Biochemist: An arginine on one of the target's helices sits in the middle of this site, with a loop glutamate close by. The target is a DNA-binding Lrp family transcriptional regulator from Paenochrobactrum, possibly just one domain of it: MMKPVFLQLQCTPGKTYQVAEELFRREIASELYSTSGEFDLLIKIYIKEEDDIGKFINDNVLNIPDIVRSLTTLTFTAF

The starting binder is an antibody Fv: VH: QVQLQQPGAELVMPGASVKLSCKASGYTFNERFMHWVKQRPGEGLEWIGEISFIRDFGNDNQKFKGKATLTVDKSSSTAYMQLSSLTSEDSAVYYCARKEGGENGVNAFAYWGQGTSVTVSS VL: DIQMTQSPSSLSASLGGKVTITCKASQDVGNQVAWYQHKPGKGPRLLIHYSDNLNPGIPSRFSGSGSGRDYSFSISNLEPVDIATYYCLQNYGGYTFGAGTKLELK

The predicted pose of the binder on its target:
């Protein structure tokens, strides 16, 4: 079963669009937005429940240059 | 279900151009990229480039710069690749391919056309 | 540019047997490796993605493993329908296919 996971990224100043373009190229996120506030990007990724979520995010997202920090939000129930 | 339709064969003259088509169906047209892959007879697969249906934005393998021009027609859900200044080196099967989109975001070419065999006459 | 060195270039194997194909990347590709089956006259078929994830509808006798630079793909309990050419693909940075492995029956 695939579960949605939300990820907020803070990017190196001036590099947000470069990070977004690489996320777009990889085609792994179902939704990708620029945002205001502490974080610069919000992405929605579907990950299998049985997968190692931390490893998946490290291997598919956090190896992109110019990501300063990230916040992962797990989901439980969709309404 | 996603399907990618390509014409089966094209016979073209050296020095001419050909425009190959790939029509997508069973798929939201605003998905991200169409990819193109070349295979010469007896050789392996080689990525040519990609073009976005949404942003008119793409990336090319530098080897094919000036040879291949990628375009899309969003209204018909069709991607095109024009090959210019054809030589015998361009005789190959050309595939279009797409990644799995939507809820199953997978960084891999999940859907493939059957290929168009281009023969540049001698 | 990231290179993928695929070995061997060809294999000869018996029905019911097992074969293993390897790809070595020129750098760490973060499990961003896929494996494809290609038969003449057809488009390639995605077998495995993200190094070891079986694509829906693919039999469990196909498997993948690896990390970093070193990746392996195996077919167990070989069947005649498995005669094909197999390719790895890295999609970590750009897209690079391995040179392919042609599988034949003994």
């Amino acid at each position: 079963m695939m579960k949605p996971v939300f990820l907020q990224l803070q990017c190196t100043p001036g590099k947000t669009y470069q990070v977004a373009e690489e996320l777009f190229r990889r085609e792994i996120a179902s939704e990708l937005y620029s945002t205001s506030g502490e974080f610069d990007l919000l992405i929605k990724i579907y990950i299998k429940e049985e997968d190692d979520i931390g490893k998946f995010i490290n291997d598919n997202v956090l190896n992109i240059p110019d990501i300063v920090r990230s916040l992962t939000t797990l989901t439980f129930t969709a309404f | 279900q996603v399907q990618l339709q390509q014409p089966g064969a094209e016979l073209v003259m050296p020095g001419a151009s050909v425009k190959l088509s790939c029509k997508a169906s069973g798929y939201t047209f605003n998905e991200r990229f169409m990819h193109w892959v070349k295979q010469r007879p007896g050789e392996g697969l080689e990525w040519i480039g990609e073009i976005s249906f949404i942003r008119d934005f793409g990336n090319d393998n530098q080897k094919f710069k000036g040879k291949a021009t990628l375009t899309v027609d969003k209204s018909s859900s069709t991607a095109y690749m024009q090959l210019s200044s054809l030589t015998s080196e361009d005789s190959a099967v050309y595939y279009c391919a797409r990644k799995e989109g939507g809820e199953n975001g997978v960084n891999a070419f999940a859907y493939w056309g059957q290929g168009t065999s281009v023969t540049v006459s001698s | 540019d990231i290179q993928m060195t695929q070995s061997p270039s060809s294999l000869s194997a018996s029905l019911g047997g097992k074969v293993t194909i390897t790809c070595k990347a020129s750098q760490d590709v973060g499990n961003q490796v896929a494996w494809y089956q290609h038969k003449p006259g057809k488009g390639p078929r995605l077998l495995i993605h993200y190094s070891d994830n079986l694509n829906p509808g693919i039999p469990s006798r196909f498997s993948g493993s690896g990390s970093g630079r070193d990746y392996s793909f195996s077919i167990s309990n070989l069947e005649p329908v498995d005669i094909a050419t197999y390719y790895c693909l890295q999609n970590y940075g750009g897209y690079t296919f391995g040179a392919g492995t042609k599988l034949e029956l003994k």

Structural biologist: That arginine is R25, and the glutamate is E27. Target residues have no prefix, while H: and L: mark the binder's heavy and light chains, each numbered sequentially. All structures and outcomes here are computed, so real binding may differ. Each design is compared with the parent, the best one so far.

Biochemist: L:N53, in CDR-L2, has no steady contact with the target. Does L:N53T leave predicted affinity intact?

Structural biologist: It actually increases, and this becomes the parent. The threonine makes no steady contact either, so any effect is probably indirect. Hydrogen bonds appear from H:E103 to Y46, L:Y50 to N60 and the L:G30 backbone to N63, while L:Y50 stops packing against D59.

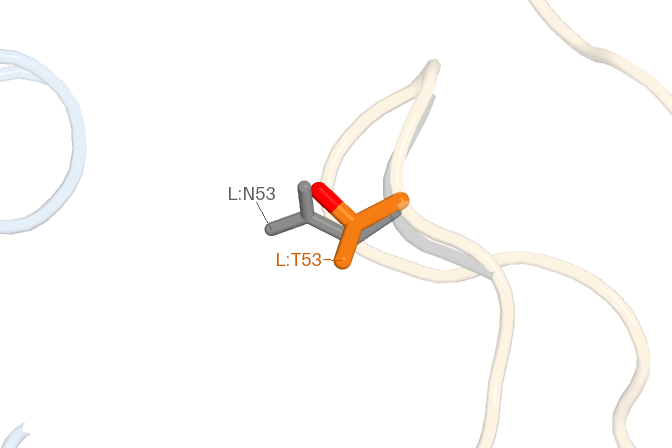
L:N53T, with the old binder overlaid on the new pose, the old side chain gray and the new one orange; target residues, blue in these close-ups, are too distant to appear. Dashes in these pictures mark polar contacts in a single prediction; a bond that most other predictions lack is treated as absent in the text.

Biochemist: H:E50 grazes R25, H:R55 lies against F24 and forms a salt bridge with E21, and H:E100 brushes E27. Is the binder predicted to be worse after H:E50R, H:R55E and H:E100D?

Structural biologist: Yes, far worse, with no reliable placement on the target. The charge reversals could set arginine against R25 and glutamate against E21, but this design cannot separate their effects.

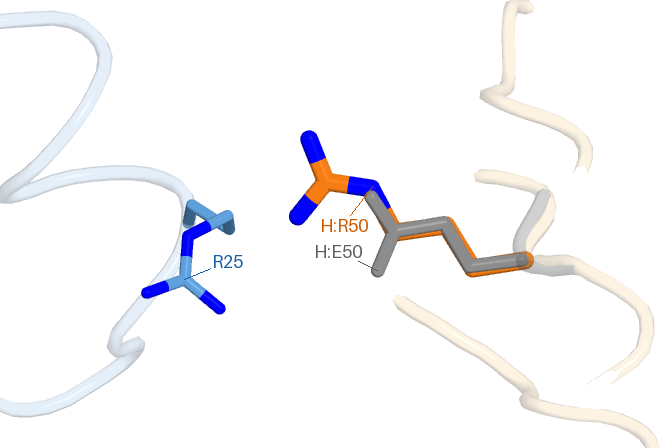
H:E50R beside R25, with the variant overlaid on the parent's pose.

Biochemist: H:F33 rests on F24 and E27, L:N91 hydrogen-bonds to R25 through its backbone, and L:G93 just reaches R25. With H:F33I, L:N91Y and L:G93E, does the modelled hold change?

Structural biologist: Yes, it weakens, and the pose shifts. The isoleucine packs against F24, R25 and E27, but neither new light-chain residue keeps steady contact, and H:K99 loses its bond to the R25 backbone. Larger side chains in CDR-L3 may disturb the fit around R25.

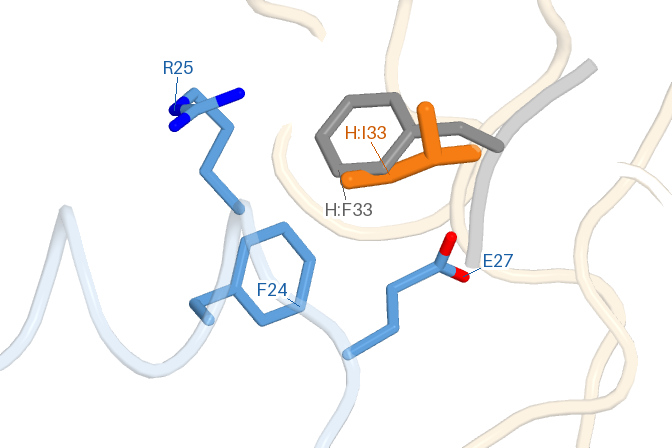
H:F33I with F24, R25 and E27.

Biochemist: L:Y92 packs against N63 and bonds to that residue's backbone, while its own backbone bonds to R25. Does predicted affinity survive L:Y92S?

Structural biologist: No, it drops. Serine keeps the R25 bond but loses N63, probably because it lacks tyrosine's reach. The bond from H:E103 to Y46 also goes.

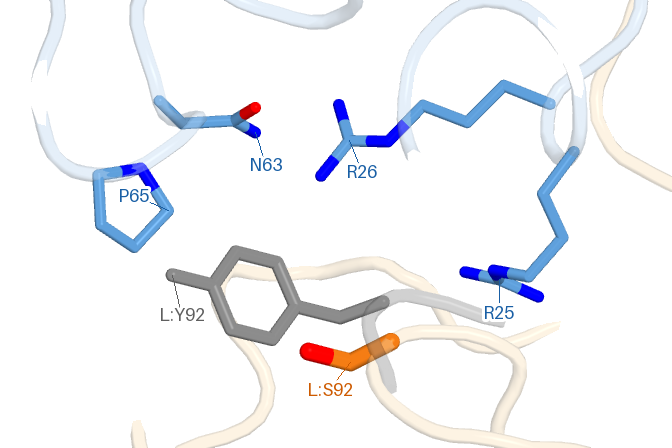
L:Y92S with R25, R26, N63 and P65.

Biochemist: L:Y50 sits against F56 and N60 and hydrogen-bonds to N60. Is L:Y50L expected to bind worse than the parent?

Structural biologist: No, far better, and it is the new parent. Leucine packs against D59 and N60, although the tyrosine's hydrogen bond and the one from H:E103 to Y46 are gone. A compact aliphatic side chain seems to fit this helix better than a long aromatic one.

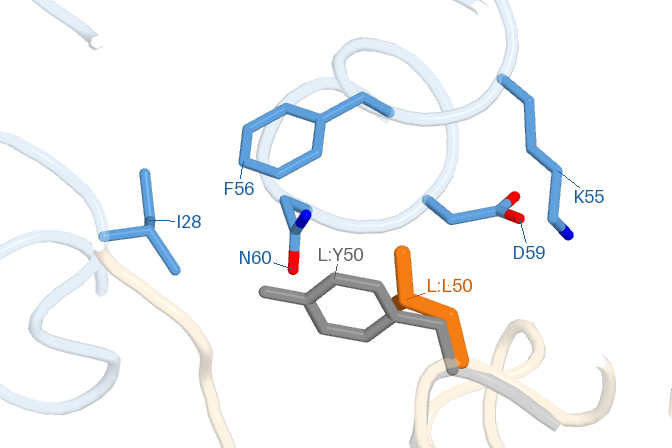
L:Y50L with I28, K55, F56, D59 and N60.

Biochemist: H:R55, in CDR-H2, leans on F24. If we swap in H:R55F, is the predicted grip any different?

Structural biologist: Yes, it loosens. Phenylalanine still touches F24, so the contacts don't explain it. Arginine's charge may be useful with E21 nearby.

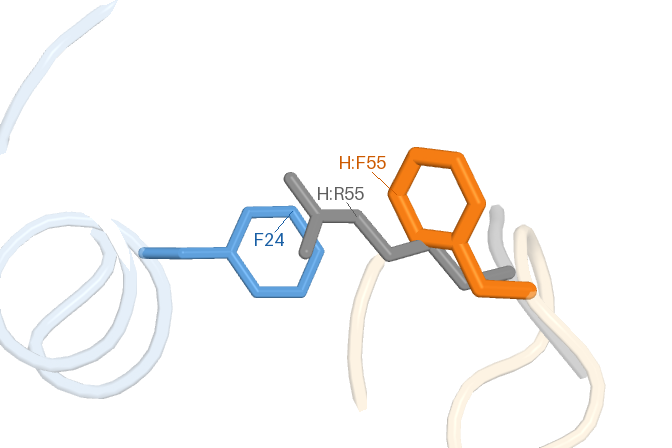
H:R55F beside F24.

Biochemist: H:K99 packs against E27 and bonds to the R25 backbone, despite their like charges. H:V106 skims R26, E27 and I28, and H:R55 still meets F24. Do H:R55F, H:K99R and H:V106I together preserve predicted affinity?

Structural biologist: No, it falls sharply, and no dependable pose emerges. H:R55F already hurts alone, and larger CDR-H3 residues may add crowding around E27.

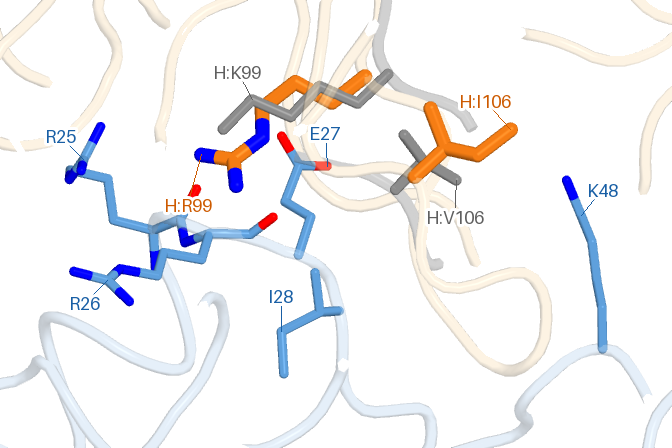
H:K99R and H:V106I with R25, R26, E27, I28 and K48, the variant overlaid on the parent's pose.

Biochemist: H:E50 touches R25 only lightly. Does H:E50R alone make a worse binder in the prediction?

Structural biologist: Yes, much worse. The new arginine presses against R25, and the H:F33 backbone loses its bond to E27. Bringing positive charges together is the likely cost, and may partly explain the earlier design containing this mutation.

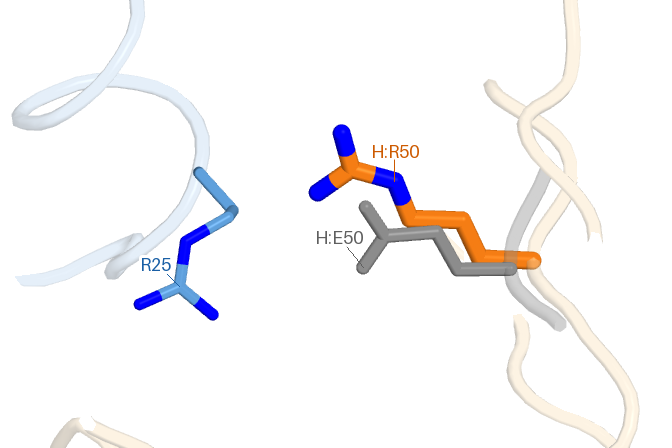
H:E50R beside R25.

Biochemist: H:N104, in CDR-H3, lies against M2 on a target strand. Does H:N104E alter the computed hold?

Structural biologist: Not really, and the parent stays. Glutamate packs against M2 too, suggesting that this contact tolerates either an amide or an acid.

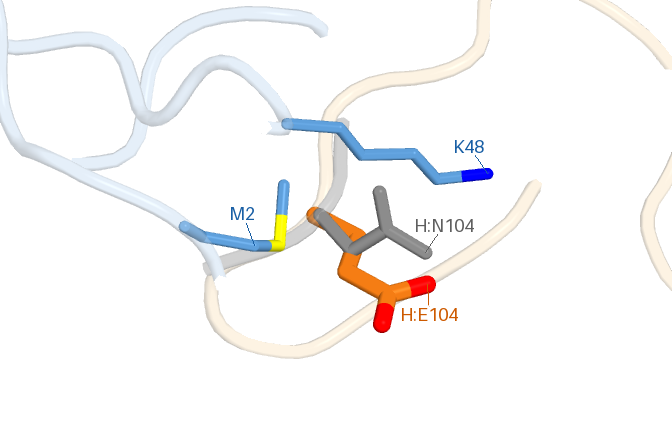
H:N104E with M2 and K48.

Biochemist: H:F33 packs against F24 and E27, with a backbone bond to E27. H:E103 rests on Y46, and L:G94 grazes R25. Is predicted affinity intact after H:F33M, H:E103K and L:G94L?

Structural biologist: It rises, and all three mutations carry forward. Methionine keeps the E27 contacts and trades F24 for R25, lysine still rests on Y46, and the leucine's backbone bonds to R25. H:F57 also gains packing against E21 and R25. A closer enclosure of R25 may be the reason, though no single mutation can be credited.

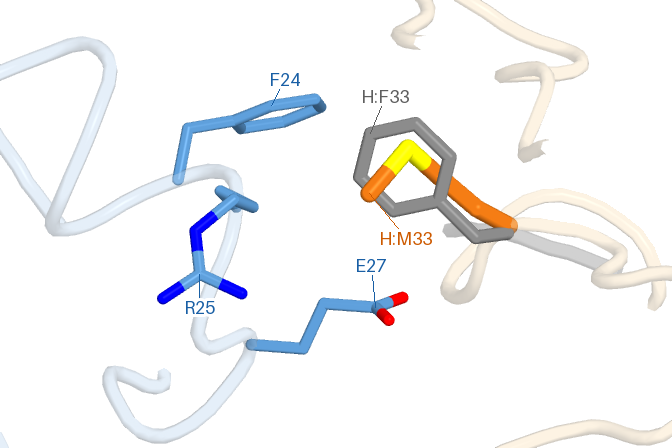
H:F33M with F24, R25 and E27.

Biochemist: In this parent, H:K99 bonds to the R25 backbone and packs against E27, forming a salt bridge there. Is H:K99R alone predicted to bind worse?

Structural biologist: Yes, far worse. The pose shifts, and arginine packs against R26, losing the salt bridge and backbone bond while staying near R25's positive charge. H:R55 gains a salt bridge with E21, but H:F57 leaves E21 and F24. The broad guanidinium group apparently cannot fit where lysine's small amino group does.

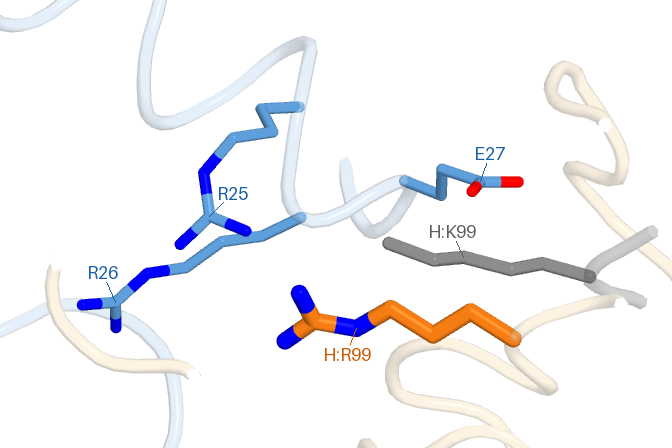
H:K99R with R25, R26 and E27.

Biochemist: L:Q32, in CDR-L1, hydrogen-bonds to N60 and the D59 backbone. Does L:Q32N hold on any differently in the model?

Structural biologist: Yes, less well. Asparagine keeps the D59 bond but misses N60, plausibly because it is a methylene shorter. New heavy-chain packing on F24 comes with lost contacts at M2 and N63.

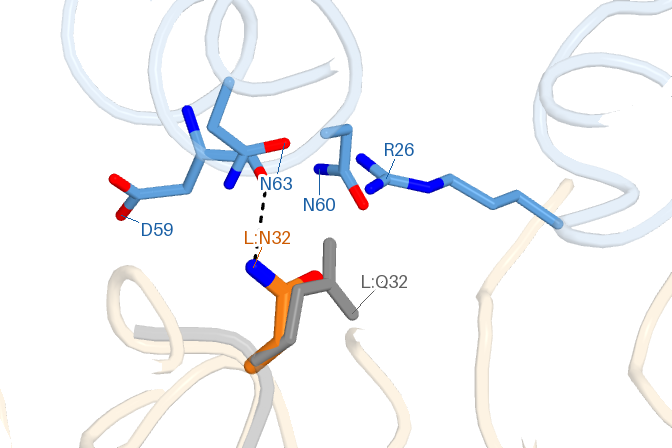
L:Q32N with R26, D59, N60 and N63.

Biochemist: H:I54 has no steady contact, H:N104 touches M2, and L:L50 sits against D59 and N60. Do H:I54L, H:N104E and L:L50Y maintain predicted affinity?

Structural biologist: No, it drops steeply. H:L54 makes no steady contact, H:E104 hardly reaches M2, and the tyrosine packs against F56 instead. The salt bridge between L:D52 and K55 also disappears. Restoring tyrosine is the main suspect, given the earlier gain from leucine, but it isn't isolated here.

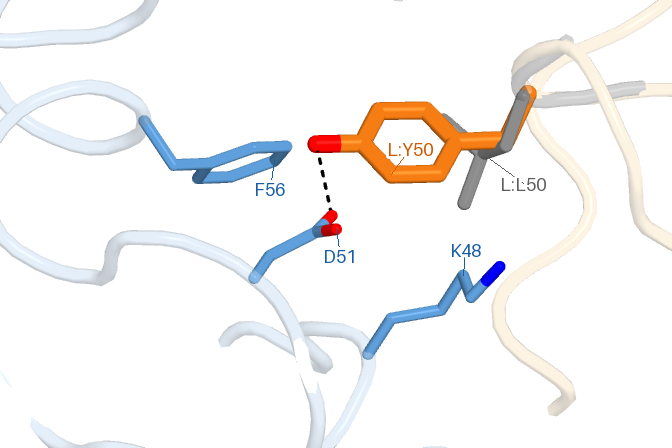
L:L50Y with K48, D51 and F56, the old binder overlaid on the new pose.

Biochemist: H:R55 still rests on F24, now with H:M33 in the parent. Is H:R55F expected to be worse in this setting?

Structural biologist: Yes, it is worse again. Phenylalanine keeps the F24 contact and L:L50 gains one with F56, so packing offers no explanation. The repeat suggests that this position prefers arginine.

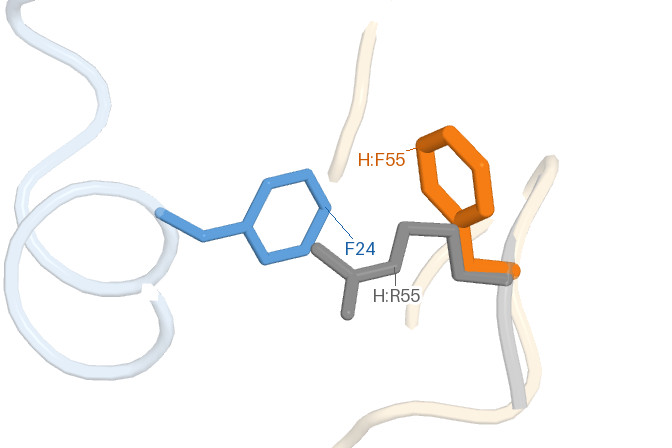
H:R55F beside F24.

Biochemist: H:G105 skims E27, I28 and F56. The L:L94 backbone bonds to R25, as does L:Y95. Do H:G105N, L:L94Y and L:Y95P change the predicted hold?

Structural biologist: Yes, it weakens greatly. Asparagine packs against I28 and bonds to S30 and the Y46 backbone. However, L:Y94 only packs against R25, the proline has no steady contact, and H:F57 leaves E21 and R25. Losing the bonds to R25 may outweigh the new contacts, though the mutations cannot be judged separately.

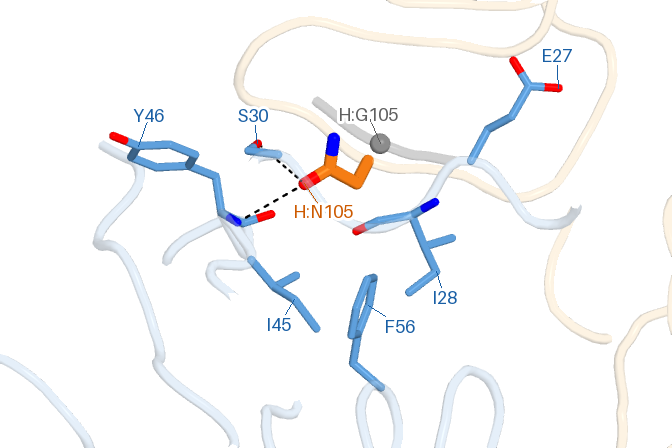
H:G105N with E27, I28, S30, I45, Y46 and F56.

Biochemist: Which design comes out best?

Structural biologist: The one carrying L:N53T, L:Y50L, H:F33M, H:E103K and L:G94L. It is predicted to bind far better than the start, with a confidently modelled interface: VH: QVQLQQPGAELVMPGASVKLSCKASGYTFNERMMHWVKQRPGEGLEWIGEISFIRDFGNDNQKFKGKATLTVDKSSSTAYMQLSSLTSEDSAVYYCARKEGGKNGVNAFAYWGQGTSVTVSS VL: DIQMTQSPSSLSASLGGKVTITCKASQDVGNQVAWYQHKPGKGPRLLIHLSDTLNPGIPSRFSGSGSGRDYSFSISNLEPVDIATYYCLQNYGLYTFGAGTKLELK

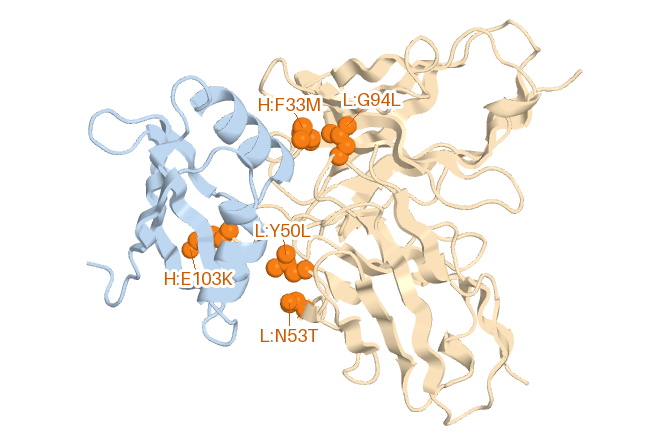
The final complex, with the target pale blue, the binder pale orange and side chains that differ from the start as orange spheres.

Biochemist: So what does this target want from a binder?

Structural biologist: The predictions favor enclosing R25 and E27. R25 takes hydrogen bonds from L:Y95 and the backbones of L:N91, L:Y92 and L:L94, with H:M33 and H:F57 packed against it. E27 pairs with H:H35 and with H:K99, where lysine is strongly preferred to arginine.

Along the helix bearing D59, N60 and N63, they favor a compact leucine at L:50, glutamine's reach at L:32 and tyrosine at L:92. Beside F24, arginine at H:55 does better than phenylalanine, while H:104 accepts asparagine or glutamate. They argue against arginine at H:50, next to R25, and against shortening side chains that reach N60 or N63 or giving up the bonds around R25 for contacts elsewhere.